# Tuning an antibody against a CENP-V/GFA domain

The target is a CENP-V/GFA domain-containing protein from the Telluria group: MLKGSCLCGGVVYHADGKVRDASHCYCTMCQKGHGAGAGSYVNVGNAGLTYERGAELVTEFASSEAGRRGFCRVCGSTLYWRSTREPDNIAIALGTLEPEYDGPVQRELYTDTKPAWLPKA

The starting antibody Fv is: VH: QITLKESGPTLVKPTQTLTLTCTFSGFSLSDEFVEVSWIRQPPGKALEWLASISWDGYKSYNPSLKSRLTVTKDTSKNQVVLTMTNMDPVDTATYYCARLFSYGKFYWGQGTLVTVSS VL: DIQMTQSPSSLSTSVGDRVTITCRASQDIYEFLAWYQQKPGKAPKLLIYDADSLASGVASRFSGSGSGTDFTFTISSLQPEDVATYFCQQYLTQYITFGQGTKLEIK

A model of the two together, with the target as the first chain:
């Protein structure tokens, strides 16, 4: 079971689904969405998030026809990405997990747009 | 329901340029993290990836064929177009468009045989 | 470039036999490997994804195992309709590669 919260603590969640994999995504949409060199996610199946607190603070941005990026509207923390076409998966932002994610991060996606200011592997 | 279908000429002469169109439904290339790929299979041989194009317009090419390939999209028509220059009889193959980069949601077109001969 | 080496290249066995096919990746691909069945004149049909997950609507006699570089595909009891060519595919990145294929026949 994964647990997490936003920066302000207003949103607290857990996820009971099966962990599938984790990744760093270097596409420009993830860079802009996080204000960072990448979006870092763990993919979880079969339940989405269960909110212990602050479900009403979660706002979704429709980043594409099917893409939804959930964030806390109070502090701006990015919480997840999901596709309306794949309702059995949610990609949880690794930085919101408490305790920190300790599993493998298997994939590096869209590395051709990895910012030059990030360290080389 | 996701479907993809290849269309274009079935016979091409050596040195000509092949243009194939993939028309798809049930998804959009405006949906993030969606890619459409082109794959070919010469008769009796292994599948070979050719090119992909993503929702954000990023294009990937097989390095051994990159100088001959162009992939483009028309998101409003749900189409992806592959162009391959300087065709040769060794390029005779069934050409597929597909989605092959998602969690168990892999989809293939039915394929179109392209024969390159005089 | 990630090379997939598949073996055997062909296999002839009897109905009811257990069939085993292997793929080896030239580098660690974790679990990002799929298995396909392809019959003549048809597009590949996905059987297994993520090394060991059965695709929707696929018979339970098909299974996969492995991670990292070594992967195994198994048919627990061969049926007549299983005559086909079988391929593996890696999808660690968008630079997708395929195994050479294994032609499966019945004696």
């Amino acid at each position: 079971m994964l647990k997490g919260s936003c920066l302000c603590g207003g949103v607290v969640y857990h996820a009971d689904g099966k962990v599938r994999d984790a990744s760093h995504c270097y596409c420009t949409m993830c860079q802009k969405g996080h204000g960072a060199g990448a979006g870092s996610y763990v993919n979880v199946g079969n339940a989405g998030l269960t909110y212990e607190r602050g479900a009403e603070l979660v706002t979704e941005f429709a980043s594409s026809e099917a893409g939804r990026r959930g964030f806390c509207r109070v502090c701006g923390s990015t919480l997840y990405w999901r596709s309306t076409r794949e309702p059995d998966n949610i990609a949880i932002a690794l930085g919101t997990l408490e305790p920190e994610y300790d599993g493998p991060v298997q994939r590096e996606l869209y590395t051709d747009t990895k910012p030059a200011w990030l360290p080389k592997a | 329901q996701i479907t993809l279908k290849e269309s274009g000429p079935t016979l091409v002469k050596p040195t000509q340029t092949l243009t194939l169109t993939c028309t798809f439904s049930g998804f959009s290339l405006s949906d993030e993290f969606v890619e459409v790929s082109w794959i070919r299979q010469p008769p009796g041989k292994a599948l070979e990836w050719l090119a992909s194009i993503s929702w954000d317009g990023y294009k990937s090419y097989n390095p051994s064929l990159k100088s001959r390939l162009t992939v483009t999209k028309d998101t409003s028509k749900n189409q992806v177009v592959l162009t391959m220059t300087n065709m040769d009889p060794v390029d005779t193959a069934t050409y597929y468009c597909a989605r092959l980069f998602s969690y168990g949601k892999f989809y293939w077109g039915q394929g179109t045989l392209v024969t390159v001969s005089s | 470039d990630i090379q997939m080496t598949q073996s055997p290249s062909s296999l002839s066995t009897s109905v009811g036999d257990r069939v085993t096919i292997t793929c080896r990746a030239s580098q660690d691909i974790y679990e990002f490997l799929a298995w396909y069945q392809q019959k003549p004149g048809k597009a590949p049909k996905l059987l297994i994804y993520d090394a060991d997950s059965l695709a929707s609507g696929v018979a339970s006699r098909f299974s996969g195992s492995g991670s990292g570089t070594d992967f195994t595909f198994t048919i627990s009891s061969l049926q007549p309709e299983d005559v086909a060519t079988y391929f593996c595919q890696q999808y660690l990145t968008q630079y997708i590669t395929f195994g050479q294929g294994t032609k499966l026949e019945i004696k």

The site includes the target's Cys25 to Cys30 stretch, its Ser63 to Ala66 loop, Arg69, Trp81 and Arg85, and residues from Gln106 to Thr113. Numbering runs sequentially along each chain.

All structures and binding changes here are computed, not measured. Each variant is compared with the template, the best design so far.

## Heavy-chain E32S

Q: Heavy-chain Glu32 forms a salt bridge with target Arg69, hydrogen-bonds to Ser63, Ser64 and Trp81, and touches Met29. What does serine do here?

A: Binding becomes less likely, by the model. Serine keeps target Ser64 and Trp81 as partners, but losing the salt bridge probably costs it.

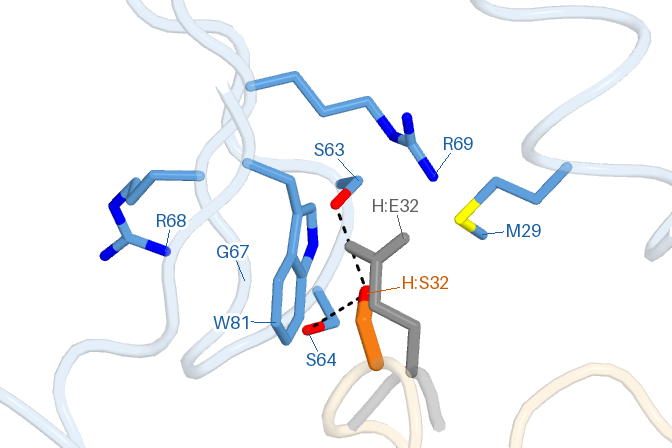
Heavy-chain E32S near target Ser64 and Arg69, with the old side chain gray, the new orange and target residues blue. Dashes in these pictures mark polar contacts in a single prediction; only those that persist from model to model count as bonds in the text.

## Heavy-chain D31T

Q: Heavy-chain Asp31 pairs with target Arg85 and hydrogen-bonds to the Ala66 backbone, close to the like-charged Glu65. How does threonine compare?

A: It brings a large predicted loss. The model cannot place the antibody reliably, suggesting that attraction to target Arg85 outweighs any repulsion.

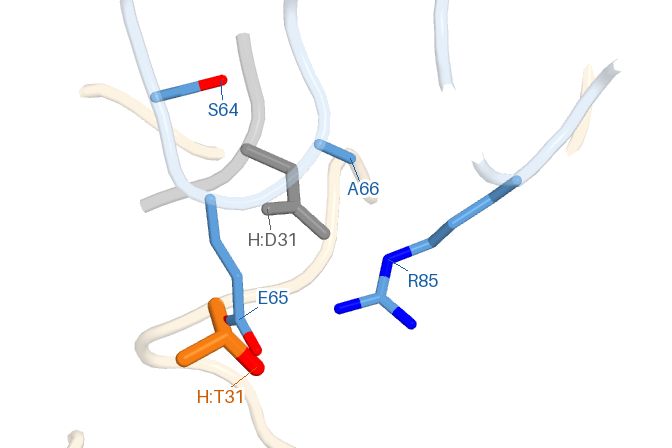
Heavy-chain D31T, laid onto the template's pose, near target Glu65, Ala66 and Arg85.

## Heavy-chain Y103F

Q: Heavy-chain Tyr103 hydrogen-bonds to target Asp21 and Asn43. What happens without its hydroxyl?

A: Predicted binding holds about level, and the template stays. Phenylalanine still rests against target Asn43, so those hydrogen bonds seem dispensable.

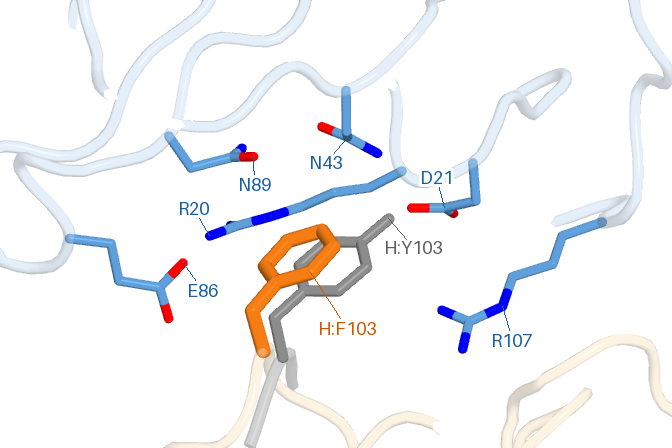
Heavy-chain Y103F beside target Asp21 and Asn43.

## Light-chain F32L

Q: Light-chain Phe32 lies against target Asp21, Gln106 and Arg107. How does leucine fare?

A: This variant is more likely to bind, by the model, and becomes the template. Leucine keeps the same neighbors, while elsewhere heavy-chain Asp56 meets target Tyr110 and hydrogen bonds to target Asn43 and Arg107 disappear. A smaller side chain may fit more easily, though the contacts give no clear explanation.

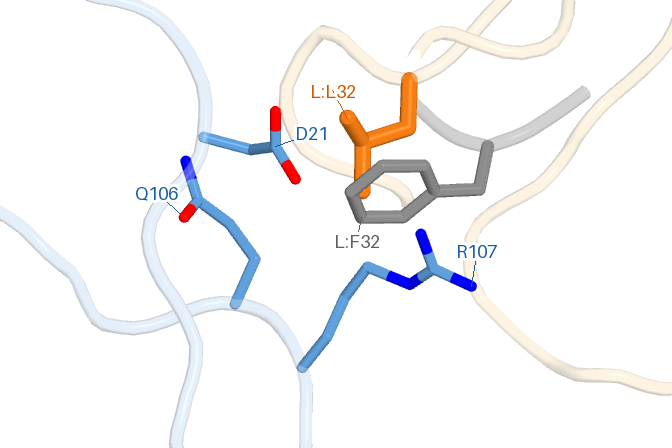
Light-chain F32L among target Asp21, Gln106 and Arg107.

## Light-chain S53K

Q: Light-chain Ser53 hydrogen-bonds to target Lys18. What follows from a lysine replacement?

A: The result is a predicted loss. The new lysine finds no lasting partner, perhaps because target Lys18 repels it.

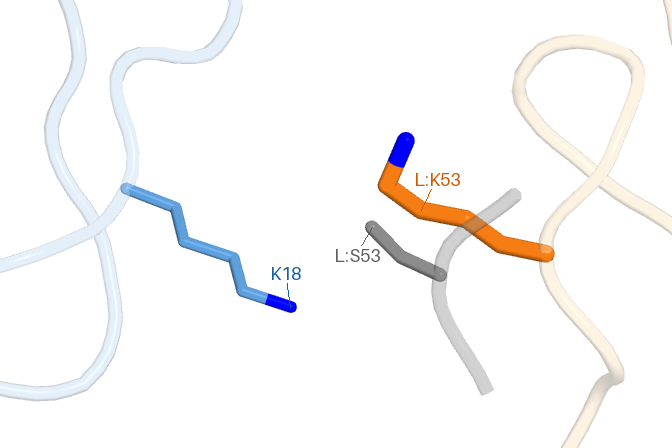
Light-chain S53K with target Lys18.

## Heavy-chain E32R

Q: Heavy-chain Glu32 still pairs with target Arg69 beside Ser63, Ser64 and Trp81. What if arginine reverses its charge?

A: The model finds binding far less likely and settles on no dependable arrangement. A long, positive side chain probably crowds the site and repels target Arg69.

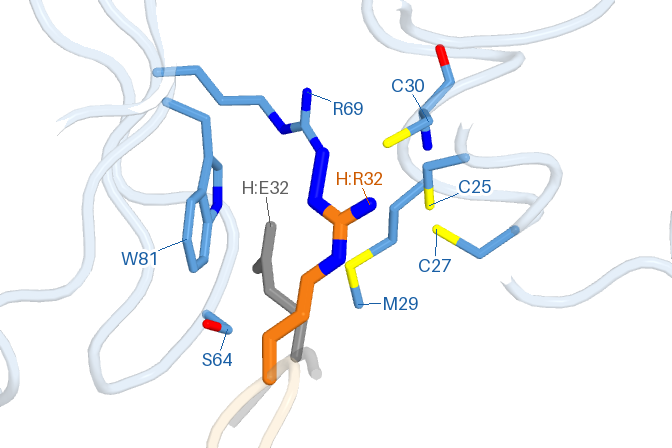
Heavy-chain E32R near target Arg69 and Trp81.

## Heavy-chain D31L

Q: Heavy-chain Asp31 engages target Arg85 and the Ala66 backbone. What does nonpolar leucine change?

A: The predicted loss is large, leaving no trustworthy complex. Leucine and threonine both lack aspartate's carboxylate, which points to that group as the missing ingredient.

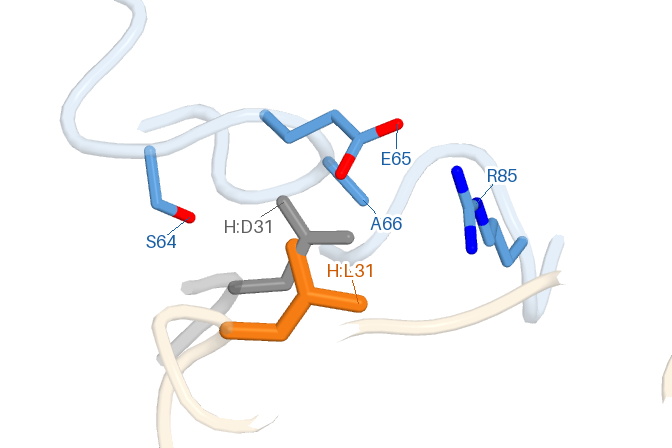
Heavy-chain D31L near target Ala66 and Arg85.

## Heavy-chain E32D, Y58H and Y103F

Q: Heavy-chain Glu32 pairs with target Arg69, heavy-chain Tyr58 touches target Asp112, and heavy-chain Tyr103 now leans on target Arg20. How do aspartate, histidine and phenylalanine do together?

A: They deliver a predicted gain, and all enter the template. Asp32 keeps glutamate's partners and adds a backbone hydrogen bond with target Ser64. His58 hydrogen-bonds to target Asp112, and Phe103 settles against target Asn43, Trp81, Glu86 and Asn89. Closer polar pairing may help, but no single replacement can take the credit.

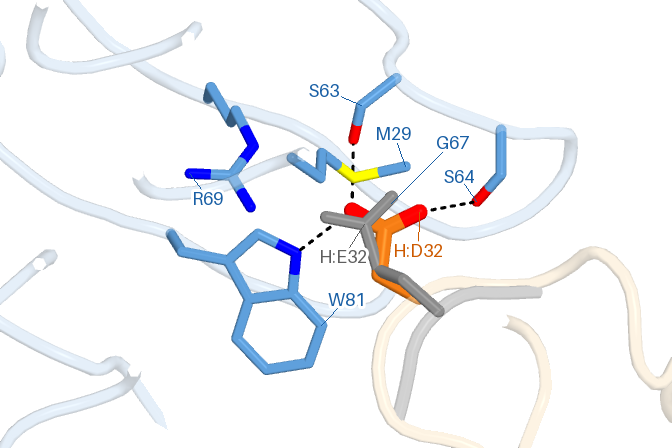
Heavy-chain E32D among target Ser63, Ser64, Arg69 and Trp81.

## Heavy-chain D32I

Q: Heavy-chain Asp32 now holds the polar network with target Ser63, Ser64, Arg69 and Trp81. What does isoleucine make of it?

A: A large predicted loss follows, and the antibody's placement becomes uncertain. Isoleucine's side chain offers neither charge nor hydrogen bonds, presumably leaving those target groups unsatisfied.

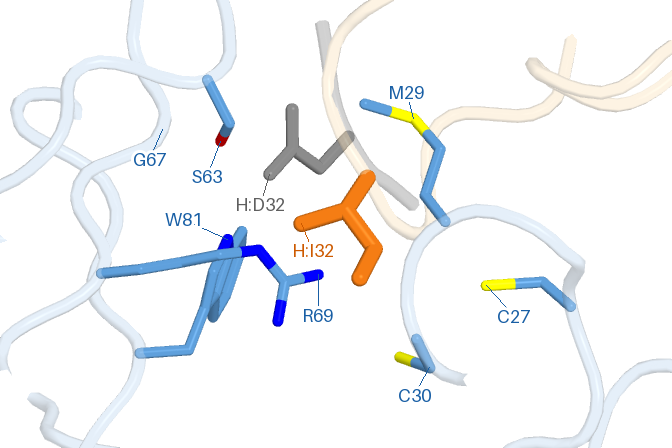
Heavy-chain D32I near target Ser63, Arg69 and Trp81.

## Light-chain L32F

Q: Light-chain Leu32 touches target Asp21, Gln106 and Arg107. What if phenylalanine returns in this newer template?

A: By the model, the variant is less likely to bind, so leucine stays. The ring meets the same residues, but heavy-chain Phe103 loses touch with target Trp81 and Glu86. The extra bulk may shift the neighboring loop.

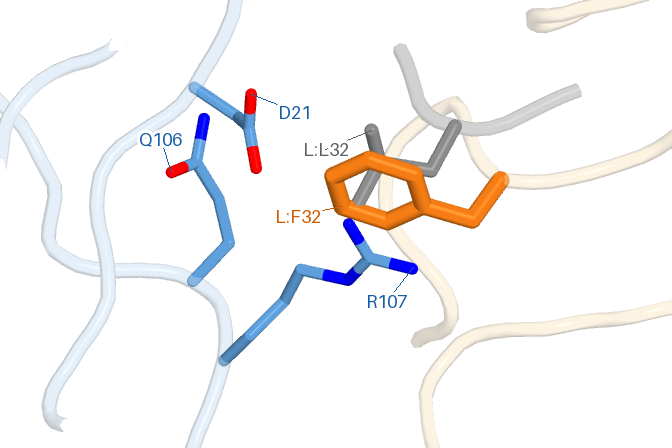
Light-chain L32F beside target Asp21, Gln106 and Arg107.

## Heavy-chain F33A

Q: Heavy-chain Phe33 covers target Cys25, Cys27, Cys30 and Trp81. What comes of trimming it to alanine?

A: The prediction hardly moves, and the template keeps phenylalanine. Alanine reaches only target Trp81. New contacts elsewhere, including a hydrogen bond from heavy-chain Asp31 to target Ser64, may compensate.

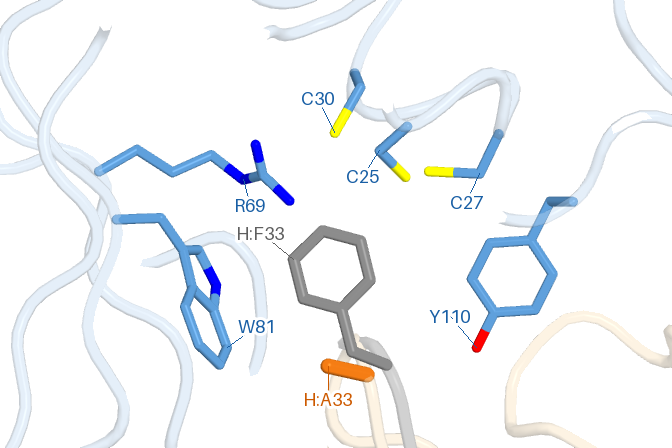
Heavy-chain F33A facing target Cys25, Cys27, Cys30 and Trp81.

## Heavy-chain F33G and G104A, light-chain L32E

Q: Heavy-chain Phe33 covers the target's cysteines, heavy-chain Gly104 grazes target Arg20, and light-chain Leu32 meets target Asp21, Gln106 and Arg107. What do glycine, alanine and glutamate bring, respectively?

A: Predicted binding is about the same, so none is kept. Gly33 only brushes target Trp81, and Ala104 has no stable partner. Light-chain Glu32 gains a salt bridge to target Arg107 but sits near the negative Asp21, effects that may cancel.

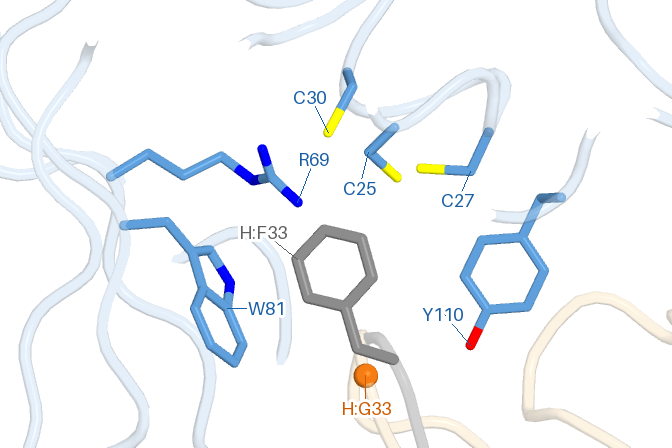
Heavy-chain F33G near target Cys27, Cys30 and Trp81.

## Heavy-chain G26E, D32Y and Y107H

Q: In the heavy chain, Gly26 skims target Arg85, Asp32 pairs with target Arg69, and Tyr107 makes no persistent target contact. What happens with glutamate, tyrosine and histidine in their places?

A: This variant is far less likely to bind, by the model, and yields no reliable complex. Losing heavy-chain Asp32 is the likeliest cause given earlier variants, although the other replacements may contribute.

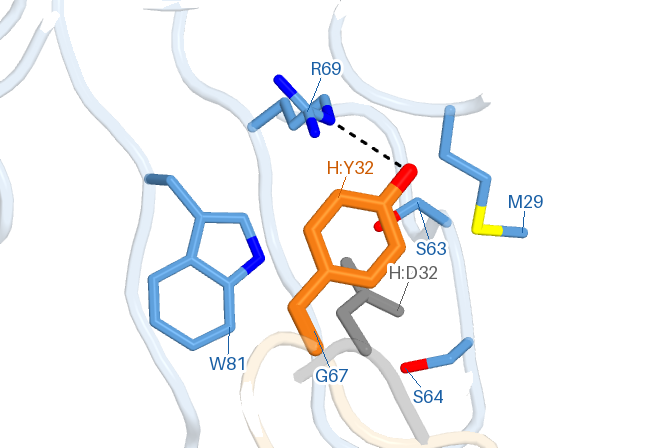
Heavy-chain D32Y near target Ser64, Arg69 and Trp81.

## Heavy-chain D56E

Q: Heavy-chain Asp56 makes glancing contact with target Cys27 and Tyr110. What does the longer glutamate do?

A: It gives a predicted gain and joins the template. Glu56 lies against target Cys27 and Thr28, hydrogen-bonding to Thr28 and to the backbone of Thr28 and Met29. The extra methylene probably lets the carboxylate reach the start of this short helix, where backbone amides typically welcome negative charge.

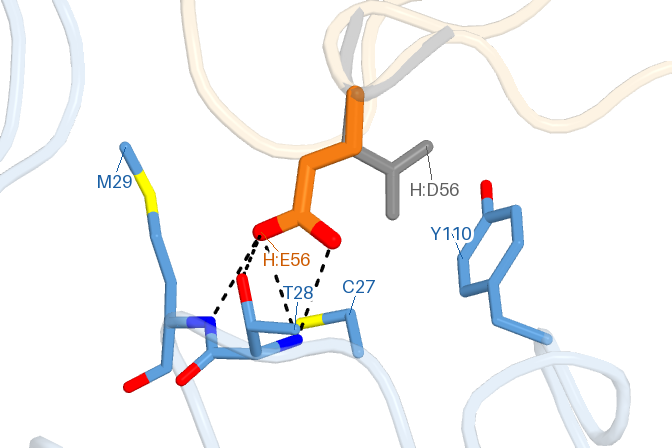
Heavy-chain D56E beside target Cys27, Thr28 and Met29.

## The final design

The best design carries heavy-chain E32D, D56E, Y58H and Y103F with light-chain F32L. By the model, it is far more likely to bind than the starting antibody, and its interface is predicted with confidence.

Its sequence is: VH: QITLKESGPTLVKPTQTLTLTCTFSGFSLSDDFVEVSWIRQPPGKALEWLASISWEGHKSYNPSLKSRLTVTKDTSKNQVVLTMTNMDPVDTATYYCARLFSFGKFYWGQGTLVTVSS VL: DIQMTQSPSSLSTSVGDRVTITCRASQDIYELLAWYQQKPGKAPKLLIYDADSLASGVASRFSGSGSGTDFTFTISSLQPEDVATYFCQQYLTQYITFGQGTKLEIK

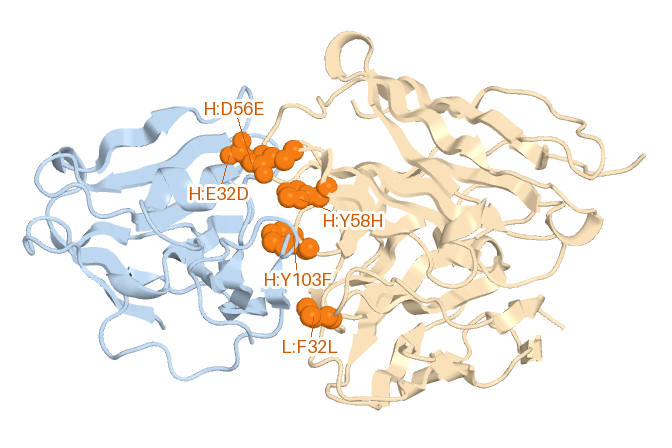
The final complex, with the target pale blue, the antibody pale orange and side chains that differ from the start as orange spheres.

## What this target wants

Above all, the predictions favor acidic heavy-chain residues: aspartate at 31 facing target Arg85, aspartate or glutamate at 32 facing target Arg69, and glutamate at 56 reaching target Thr28 and Met29. At light-chain 32, they prefer leucine to phenylalanine.

Heavy-chain His58 and Phe103 suit the modelled interface, though their gain appears only in combination with Asp32. The ring of heavy-chain Phe33 looks dispensable despite its contacts.

The replacements to avoid, by the model, are those that remove the negative charge from heavy-chain 31 or 32, or put a lysine at light-chain 53 beside target Lys18.